Scientist: The target is cysteine-rich DPF motif domain-containing protein 1 from Apocrita, possibly just one domain of it: MTPRSGGTFACSFCSLKEHYDYKGTRPPFARQLVYLEECYVMKDPFSLPSRGEVLVLGGDCSTCGHAVCLGCSIFYTKRFCPKCASSNMHNLPNKLHGKISKLSTKQADF

The starting binder is a nanobody: EVQLVESGGGLVQPGGSLRLSCAASGRTSNIEIVGWFRQAPGKGRELVASIKRIDDSTYYPDSVEGRFTISRDNAKRMVYLQMNSLRAEDTAVYYCAARVRLGADYPLVYWGQGTQVTVSS

This is the structural model for those sequences.
């Protein structure tokens, strides 16, 4: 029994919905990890006992604040959802523009 | 989604052997790793064997290494746990579990209902 807050992570841009064990930059059960942003993480039950490996589900968009999974977002110094990545495309490296366009097209489909 | 059904549990004498089976059905192509966990009364659930889909690499904790062997048969969608040289401390409910690729399905980890293994004279 731990006093830690967990919850349900739900991506704002797809159907991913999963339990998370920790939200933040320094999961106490994985001392070797320090994230650049607050992440939603769950413990990996298949992790070796000495490794404390985790599954990172996603984070919050740095611009709009909506929860977004890794598959629906772009990370470059900060996390961006598809809409906010498109709005900020000129500040993002050219190599990401193709991925951003694909994410935005998916969101706009019908 | 994935369904997992364990079988093969039972009563066995110390030093004996038992083979557990885990039948997987549903969208099994998204599974990245399968394993066996056990839970003795009053204790937490512990991983005792796992096998990765991509390269068949395996893991065993020290408590069972050399005695337990995980294997799989993709054509039959089966995962097996061969347990040899069983000891009283191996008595537990054994669970099959699978973790799927992120974004493929919800939830990310699937569990079977468990099968009882009792090692007793």
């Amino acid at each position: 029994m731990t006093p830690r807050s967990g919850g349900t992570f739900a991506c704002s841009f797809c159907s991913l919905k999963e339990h998370y064990d920790y939200k933040g930059t320094r999961p106490p059960f994985a001392r070797q990890l320090v994230y650049l942003e607050e992440c939603y993480v769950m413990k990996d039950p298949f992790s070796l006992p000495s490794r404390g490996e985790v599954l990172v589900l996603g984070g919050d968009c740095s611009t709009c604040g909506h929860a977004v999974c890794l598959g629906c977002s772009i990370f470059y110094t900060k996390r961006f959802c598809p809409k906010c990545a498109s709005s900020n495309m000129h500040n993002l490296p050219n190599k990401l523009h193709g991925k951003i366009s694909k994410l935005s097209t998916k969101q706009a489909d019908f | 989604e994935v369904q997992l059904v364990e079988s093969g549990g039972g009563l066995v004498q110390p030093g004996g052997s038992l083979r557990l089976s885990c039948a997987a059905s549903g969208r099994t192509s998204n599974i990245e790793i399968v394993g066996w966990f056990r839970q003795a009364p009053g204790k937490g659930r512990e991983l005792v064997a796992s096998i990765k889909r991509i390269d068949d690499s395996t893991y065993y904790p020290d408590s069972v290494e050399g005695r337990f062997t995980i294997s799989r048969d993709n054509a039959k969608r089966m995962v097996y746990l061969q347990m040899n040289s069983l000891r009283a401390e191996d008595t537990a409910v054994y669970y099959c579990a699978a973790r799927v690729r992120l974004g493929a399905d919800y939830p990310l980890v699937y569990w079977g209902q468990g099968t009882q293994v009792t090692v007793s004279s």

Where do they meet?

Colleague: Nothing here is measured; structures and binding effects alike are computed. Numbering runs sequentially along each chain, not by an antibody scheme. Target F46, on a loop, sits among binder I33, F37, L47, S50, A97 and R99. Binder F37, V109 and W111 cover neighbouring target P45, while CDR3 also reaches target K17 and E18, on a strand.

Scientist: How would you classify binder substitution S50E, in CDR2?

Colleague: Affinity-reducing, by prediction. S50 rests against target F46, whereas the glutamate variant has no reliable pose. A longer, charged side chain probably suits that ring poorly.

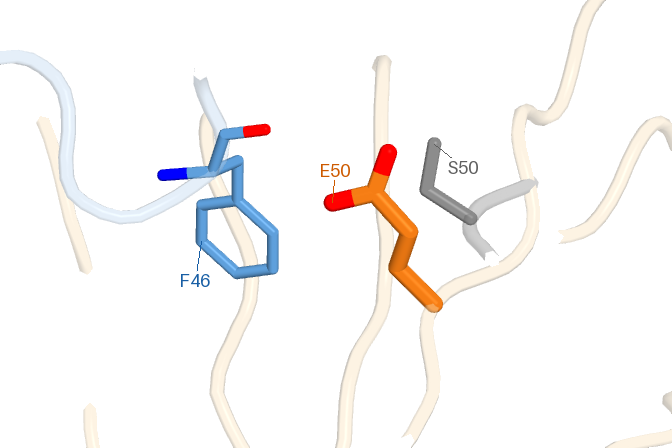
S50E beside target F46, with the old side chain gray, the new one orange and target residues blue. Each close-up shows one of several predicted models, with close polar atoms joined by dashes; some don't hold up in repeat predictions, and the text doesn't count them.

Scientist: What does Y106N, in CDR3, do to the strength of the complex?

Colleague: Nothing notable is predicted. Tyrosine lies against target K17 and E18. Asparagine cannot be placed confidently, but the result suggests those tyrosine contacts contribute little.

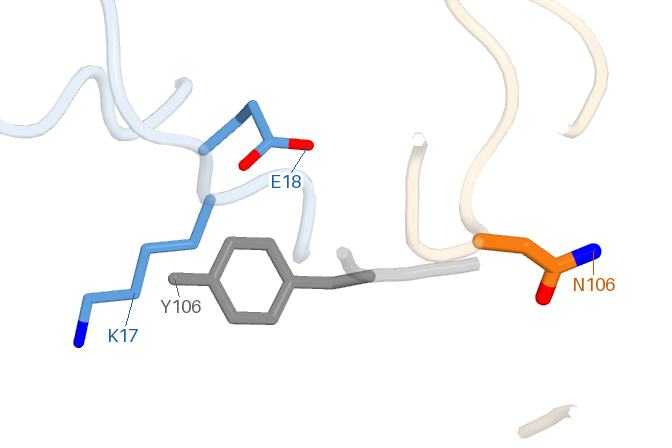
Y106N laid onto the earlier pose, with target K17 and E18.

Scientist: Does G35L, in CDR1, improve, impair or maintain binding?

Colleague: It is expected to impair it. G35 only grazes target F46, and the leucine variant's pose is uncertain. There may be no room for a side chain.

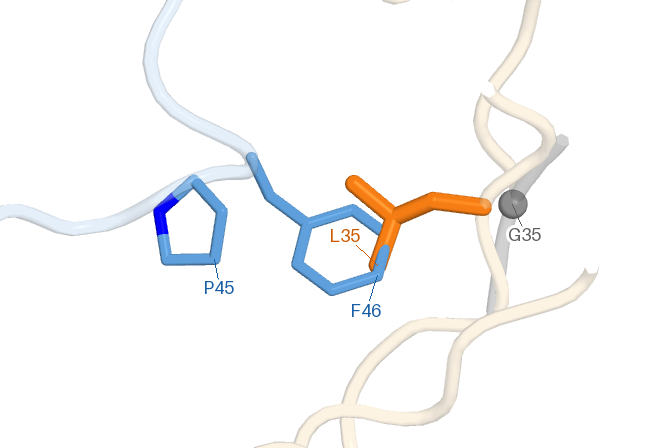
G35L laid onto the earlier pose, with target P45 and F46.

Scientist: How does predicted affinity change with Y106I?

Colleague: It holds steady. Residue 106 trades target K17 and E18 for C14, S15 and L16, and binder Y59 picks up target P49, apparently an even exchange. The starting design remains the current lead.

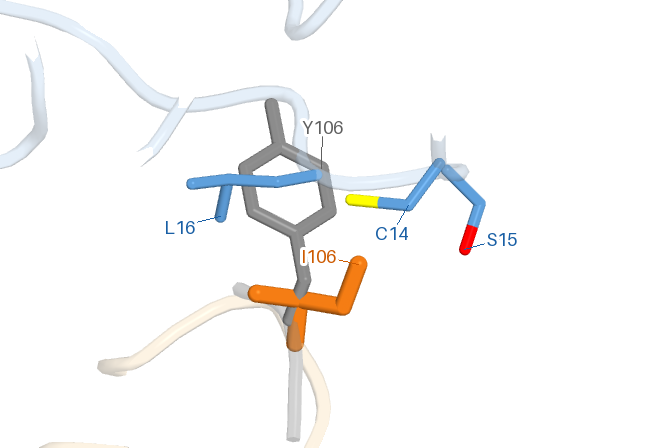
Y106I with target C14, S15 and L16, the old binder laid onto the new pose.

Scientist: How would you class P107H, in CDR3?

Colleague: As strongly affinity-enhancing in the prediction, making it the current lead. Proline hardly reaches target E18, while histidine lies against target L55. Binder Y106, L108 and V109 also gain target G71, L16 and F46, respectively. Replacing the rigid proline may let the whole loop settle better.

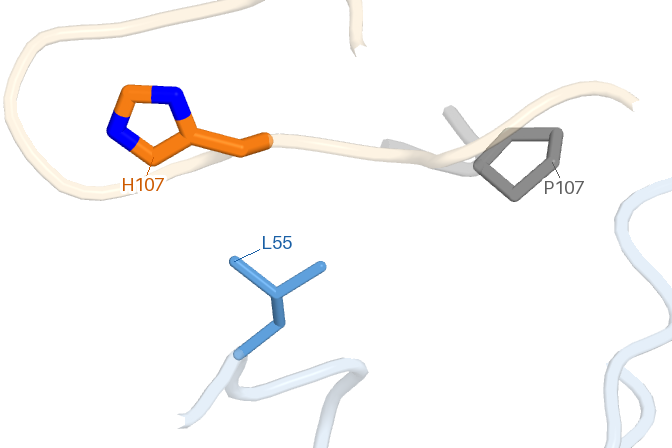
P107H with target L55, the old binder laid onto the new pose.

Scientist: What does neighbouring L108G do to the complex?

Colleague: It greatly weakens the modelled complex. Leucine covers target L16; glycine makes no lasting contact, and binder V109 loses target F46. New hydrogen bonds from binder E1 to target S15 and binder W111 to target E18 apparently cannot replace that hydrophobic packing.

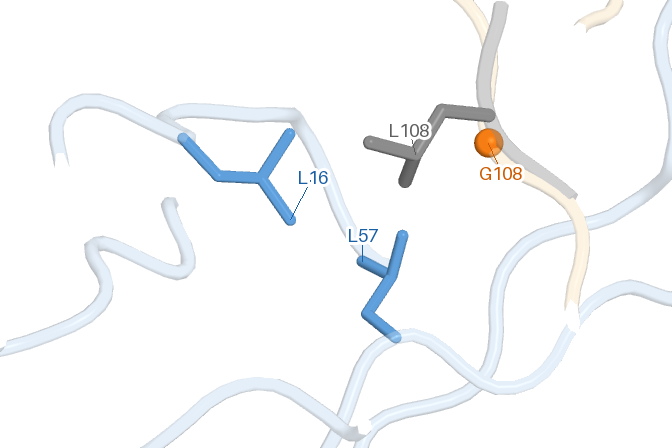
L108G with target L16 and L57.

Scientist: What is your estimate for R99M, in CDR3?

Colleague: It likely impairs binding, the prediction says. Methionine keeps the contact with target F46 and adds L55, but gives up arginine's salt bridge to target D44. The charge pair seems worth more than the extra packing.

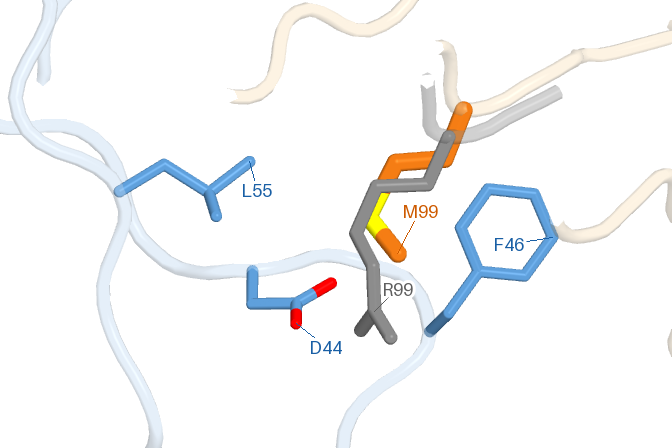
R99M with target D44, F46 and L55.

Scientist: Describe the affinity change for A97Y, at the base of CDR3.

Colleague: Predicted affinity falls sharply. Alanine's methyl group touches target F46, and the variant has no dependable pose. Tyrosine probably takes space the target's ring needs.

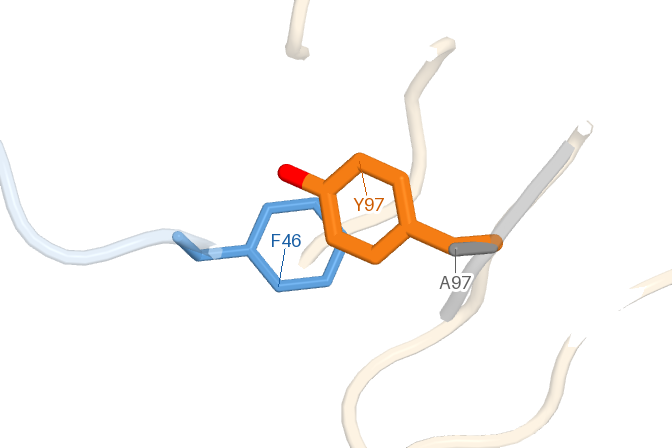
A97Y laid onto the earlier pose, with target F46.

Scientist: And how does A97M classify?

Colleague: As strongly affinity-reducing, by computation. Alanine's fit against target F46 again gives way to an uncertain pose, suggesting even a flexible chain is too large here.

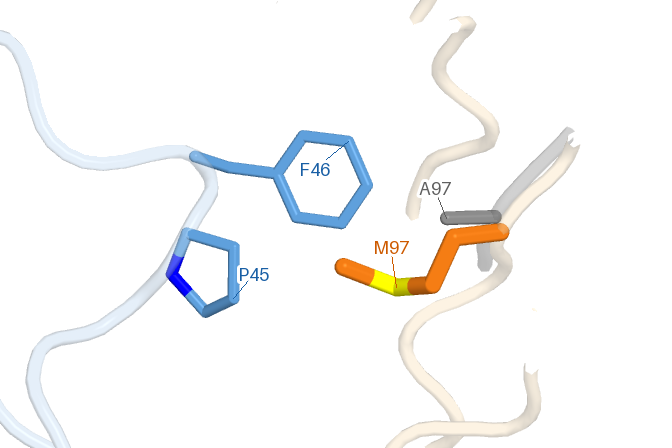
A97M with target P45 and F46.

Scientist: What does Y106L do to binding strength?

Colleague: Nothing notable, as modelled, so it is not kept. In the current lead, tyrosine meets target L70 and G71; leucine only brushes V56, L57 and C69. Gains elsewhere may compensate: binder L47, R99 and L108 pick up target F46, L55 and E18, respectively.

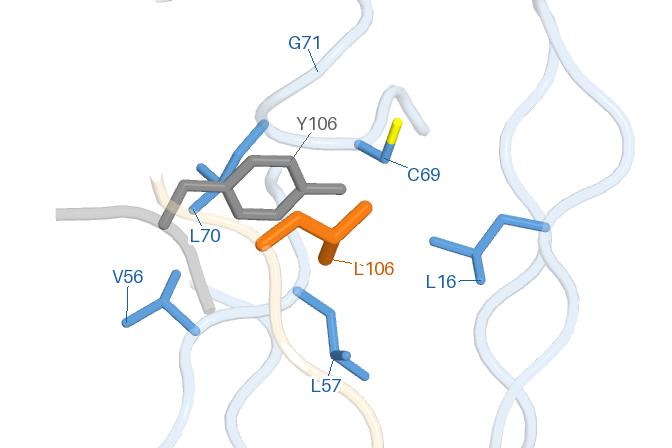
Y106L with target L16, V56, L57, C69, L70 and G71.

Scientist: Would V109Y, in CDR3, improve, impair or maintain binding?

Colleague: It is predicted to impair it severely. Valine fits against target P45 and F46, while the variant cannot be positioned reliably. Tyrosine may be too bulky for that spot.

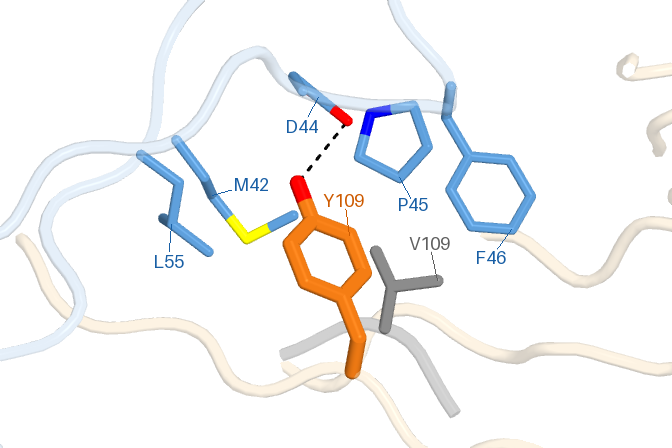
V109Y with target M42, D44, P45, F46 and L55.

Scientist: What happens to affinity with Y106F?

Colleague: Predicted affinity rises, and this becomes the current lead. Phenylalanine keeps target L70 and G71 and adds L16, C69 and F110. Binder L102 also reaches target F110. Without the hydroxyl, the ring probably sits better in this nonpolar patch, which leucine only skims.

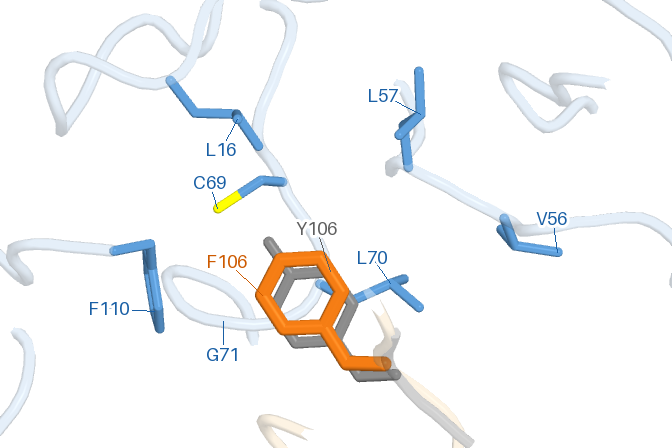
Y106F with target L16, C69, L70, G71 and F110.

Scientist: Which class does L108W fall into?

Colleague: Affinity-enhancing, by prediction, so it joins the current lead. Leucine touches target L16, whereas tryptophan spans F9, L16, K17, E18 and L57. Binder W111 also gains a hydrogen bond to target E18. The broad ring plausibly covers surface that leucine leaves open.

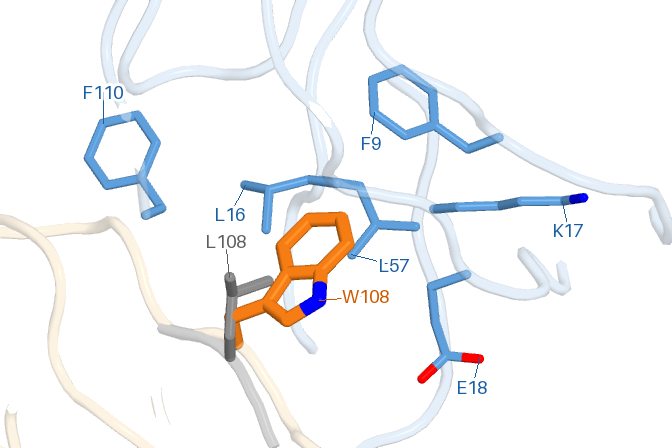
L108W with target F9, L16, K17, E18, L57 and F110.

Scientist: What does G35S do to the complex?

Colleague: It weakens it, as computed. Serine presses on target F46, which glycine scarcely touches, but binder L47 and S50 lose that ring. Binder Y110 also loses its hydrogen bond to the backbone of target F110. Even a small side chain may nudge F46 out of place.

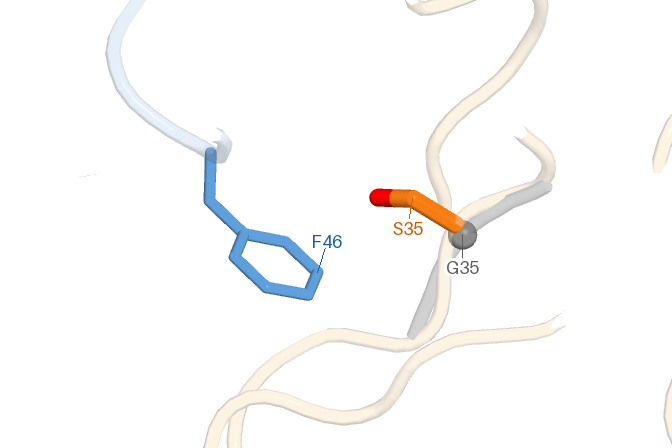
G35S with target F46.

Scientist: Estimate the effect of W108S.

Colleague: Binding is expected to suffer badly. Tryptophan's broad packing shrinks to a serine hydrogen bond with target E18. Binder L102 and F106 lose target F110, and binder V109 loses target F46. New contacts with target L55 and L57 and a backbone hydrogen bond from binder V109 to target E18 seem poor compensation.

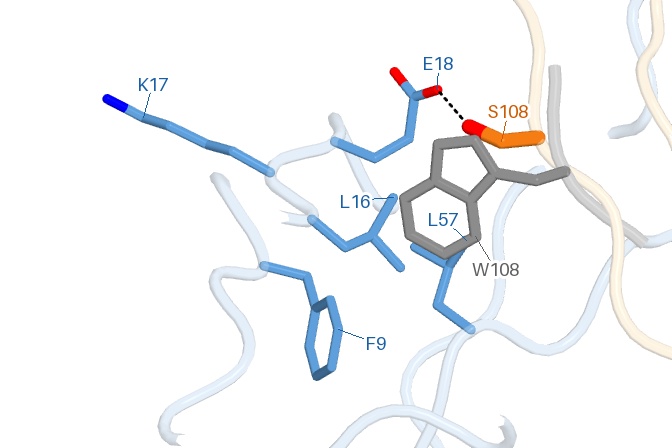
W108S with target F9, L16, K17, E18 and L57.

Scientist: How does affinity respond to G35F?

Colleague: Predicted affinity drops steeply. No trustworthy pose emerges, but phenylalanine presumably fills the space glycine leaves for target F46, in keeping with the leucine and serine results.

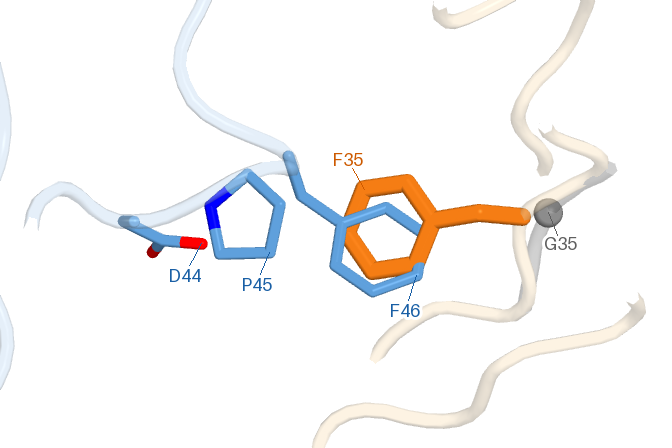
G35F laid onto the earlier pose, with target D44, P45 and F46.

Scientist: How would you classify A97W?

Colleague: As strongly affinity-reducing in the prediction. Alanine sits against target F46, while tryptophan's placement is unresolved. Crowding is the likely cause, as with tyrosine and methionine.

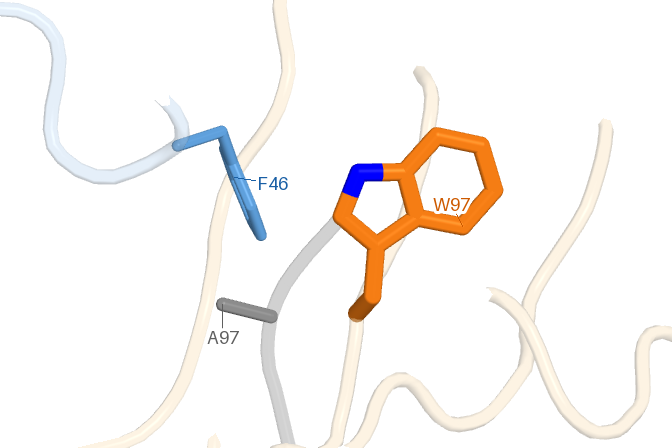
A97W with target F46.

Scientist: What does V109T do to the strength of the complex?

Colleague: It is predicted to weaken it greatly. Threonine is about valine's size, but swaps a methyl for a hydroxyl, which may be costly beside nonpolar target P45 and F46. With the pose uncertain, contacts cannot confirm that.

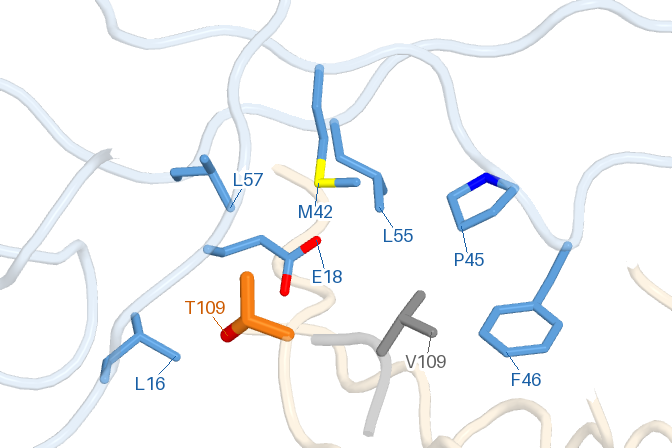
V109T with target P45, F46 and surrounding residues.

Scientist: Which design comes out best overall?

Colleague: P107H+Y106F+L108W, with a confidently modelled interface and far better predicted binding than the start: EVQLVESGGGLVQPGGSLRLSCAASGRTSNIEIVGWFRQAPGKGRELVASIKRIDDSTYYPDSVEGRFTISRDNAKRMVYLQMNSLRAEDTAVYYCAARVRLGADFHWVYWGQGTQVTVSS

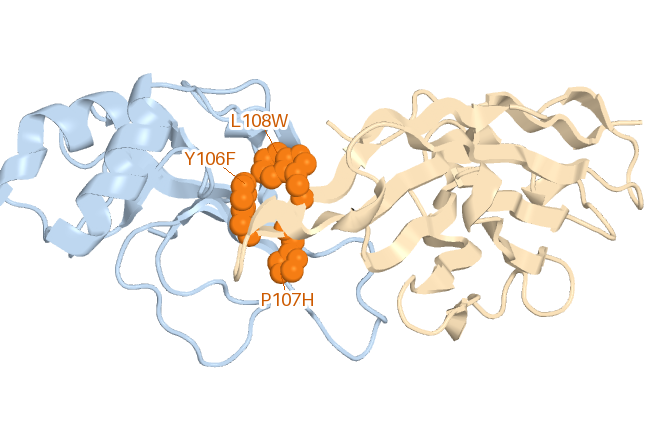
The final complex, target pale blue and binder pale orange, with the P107H+Y106F+L108W side chains as orange spheres.

Scientist: So what does this target want from a binder?

Colleague: The predictions favor a snug pocket for target F46, with binder G35, S50 and A97 kept small, V109 against target P45 and F46, and R99 paired with target D44. In CDR3, they favor phenylalanine at 106 against target C69 to G71 and F110, histidine at 107 against target L55, and tryptophan at 108 across target F9, L16 and L57.

They argue against added bulk at binder 35 or 97, glutamate at 50, losing the positive charge at 99, a small residue at 108, and a larger or more polar one at 109.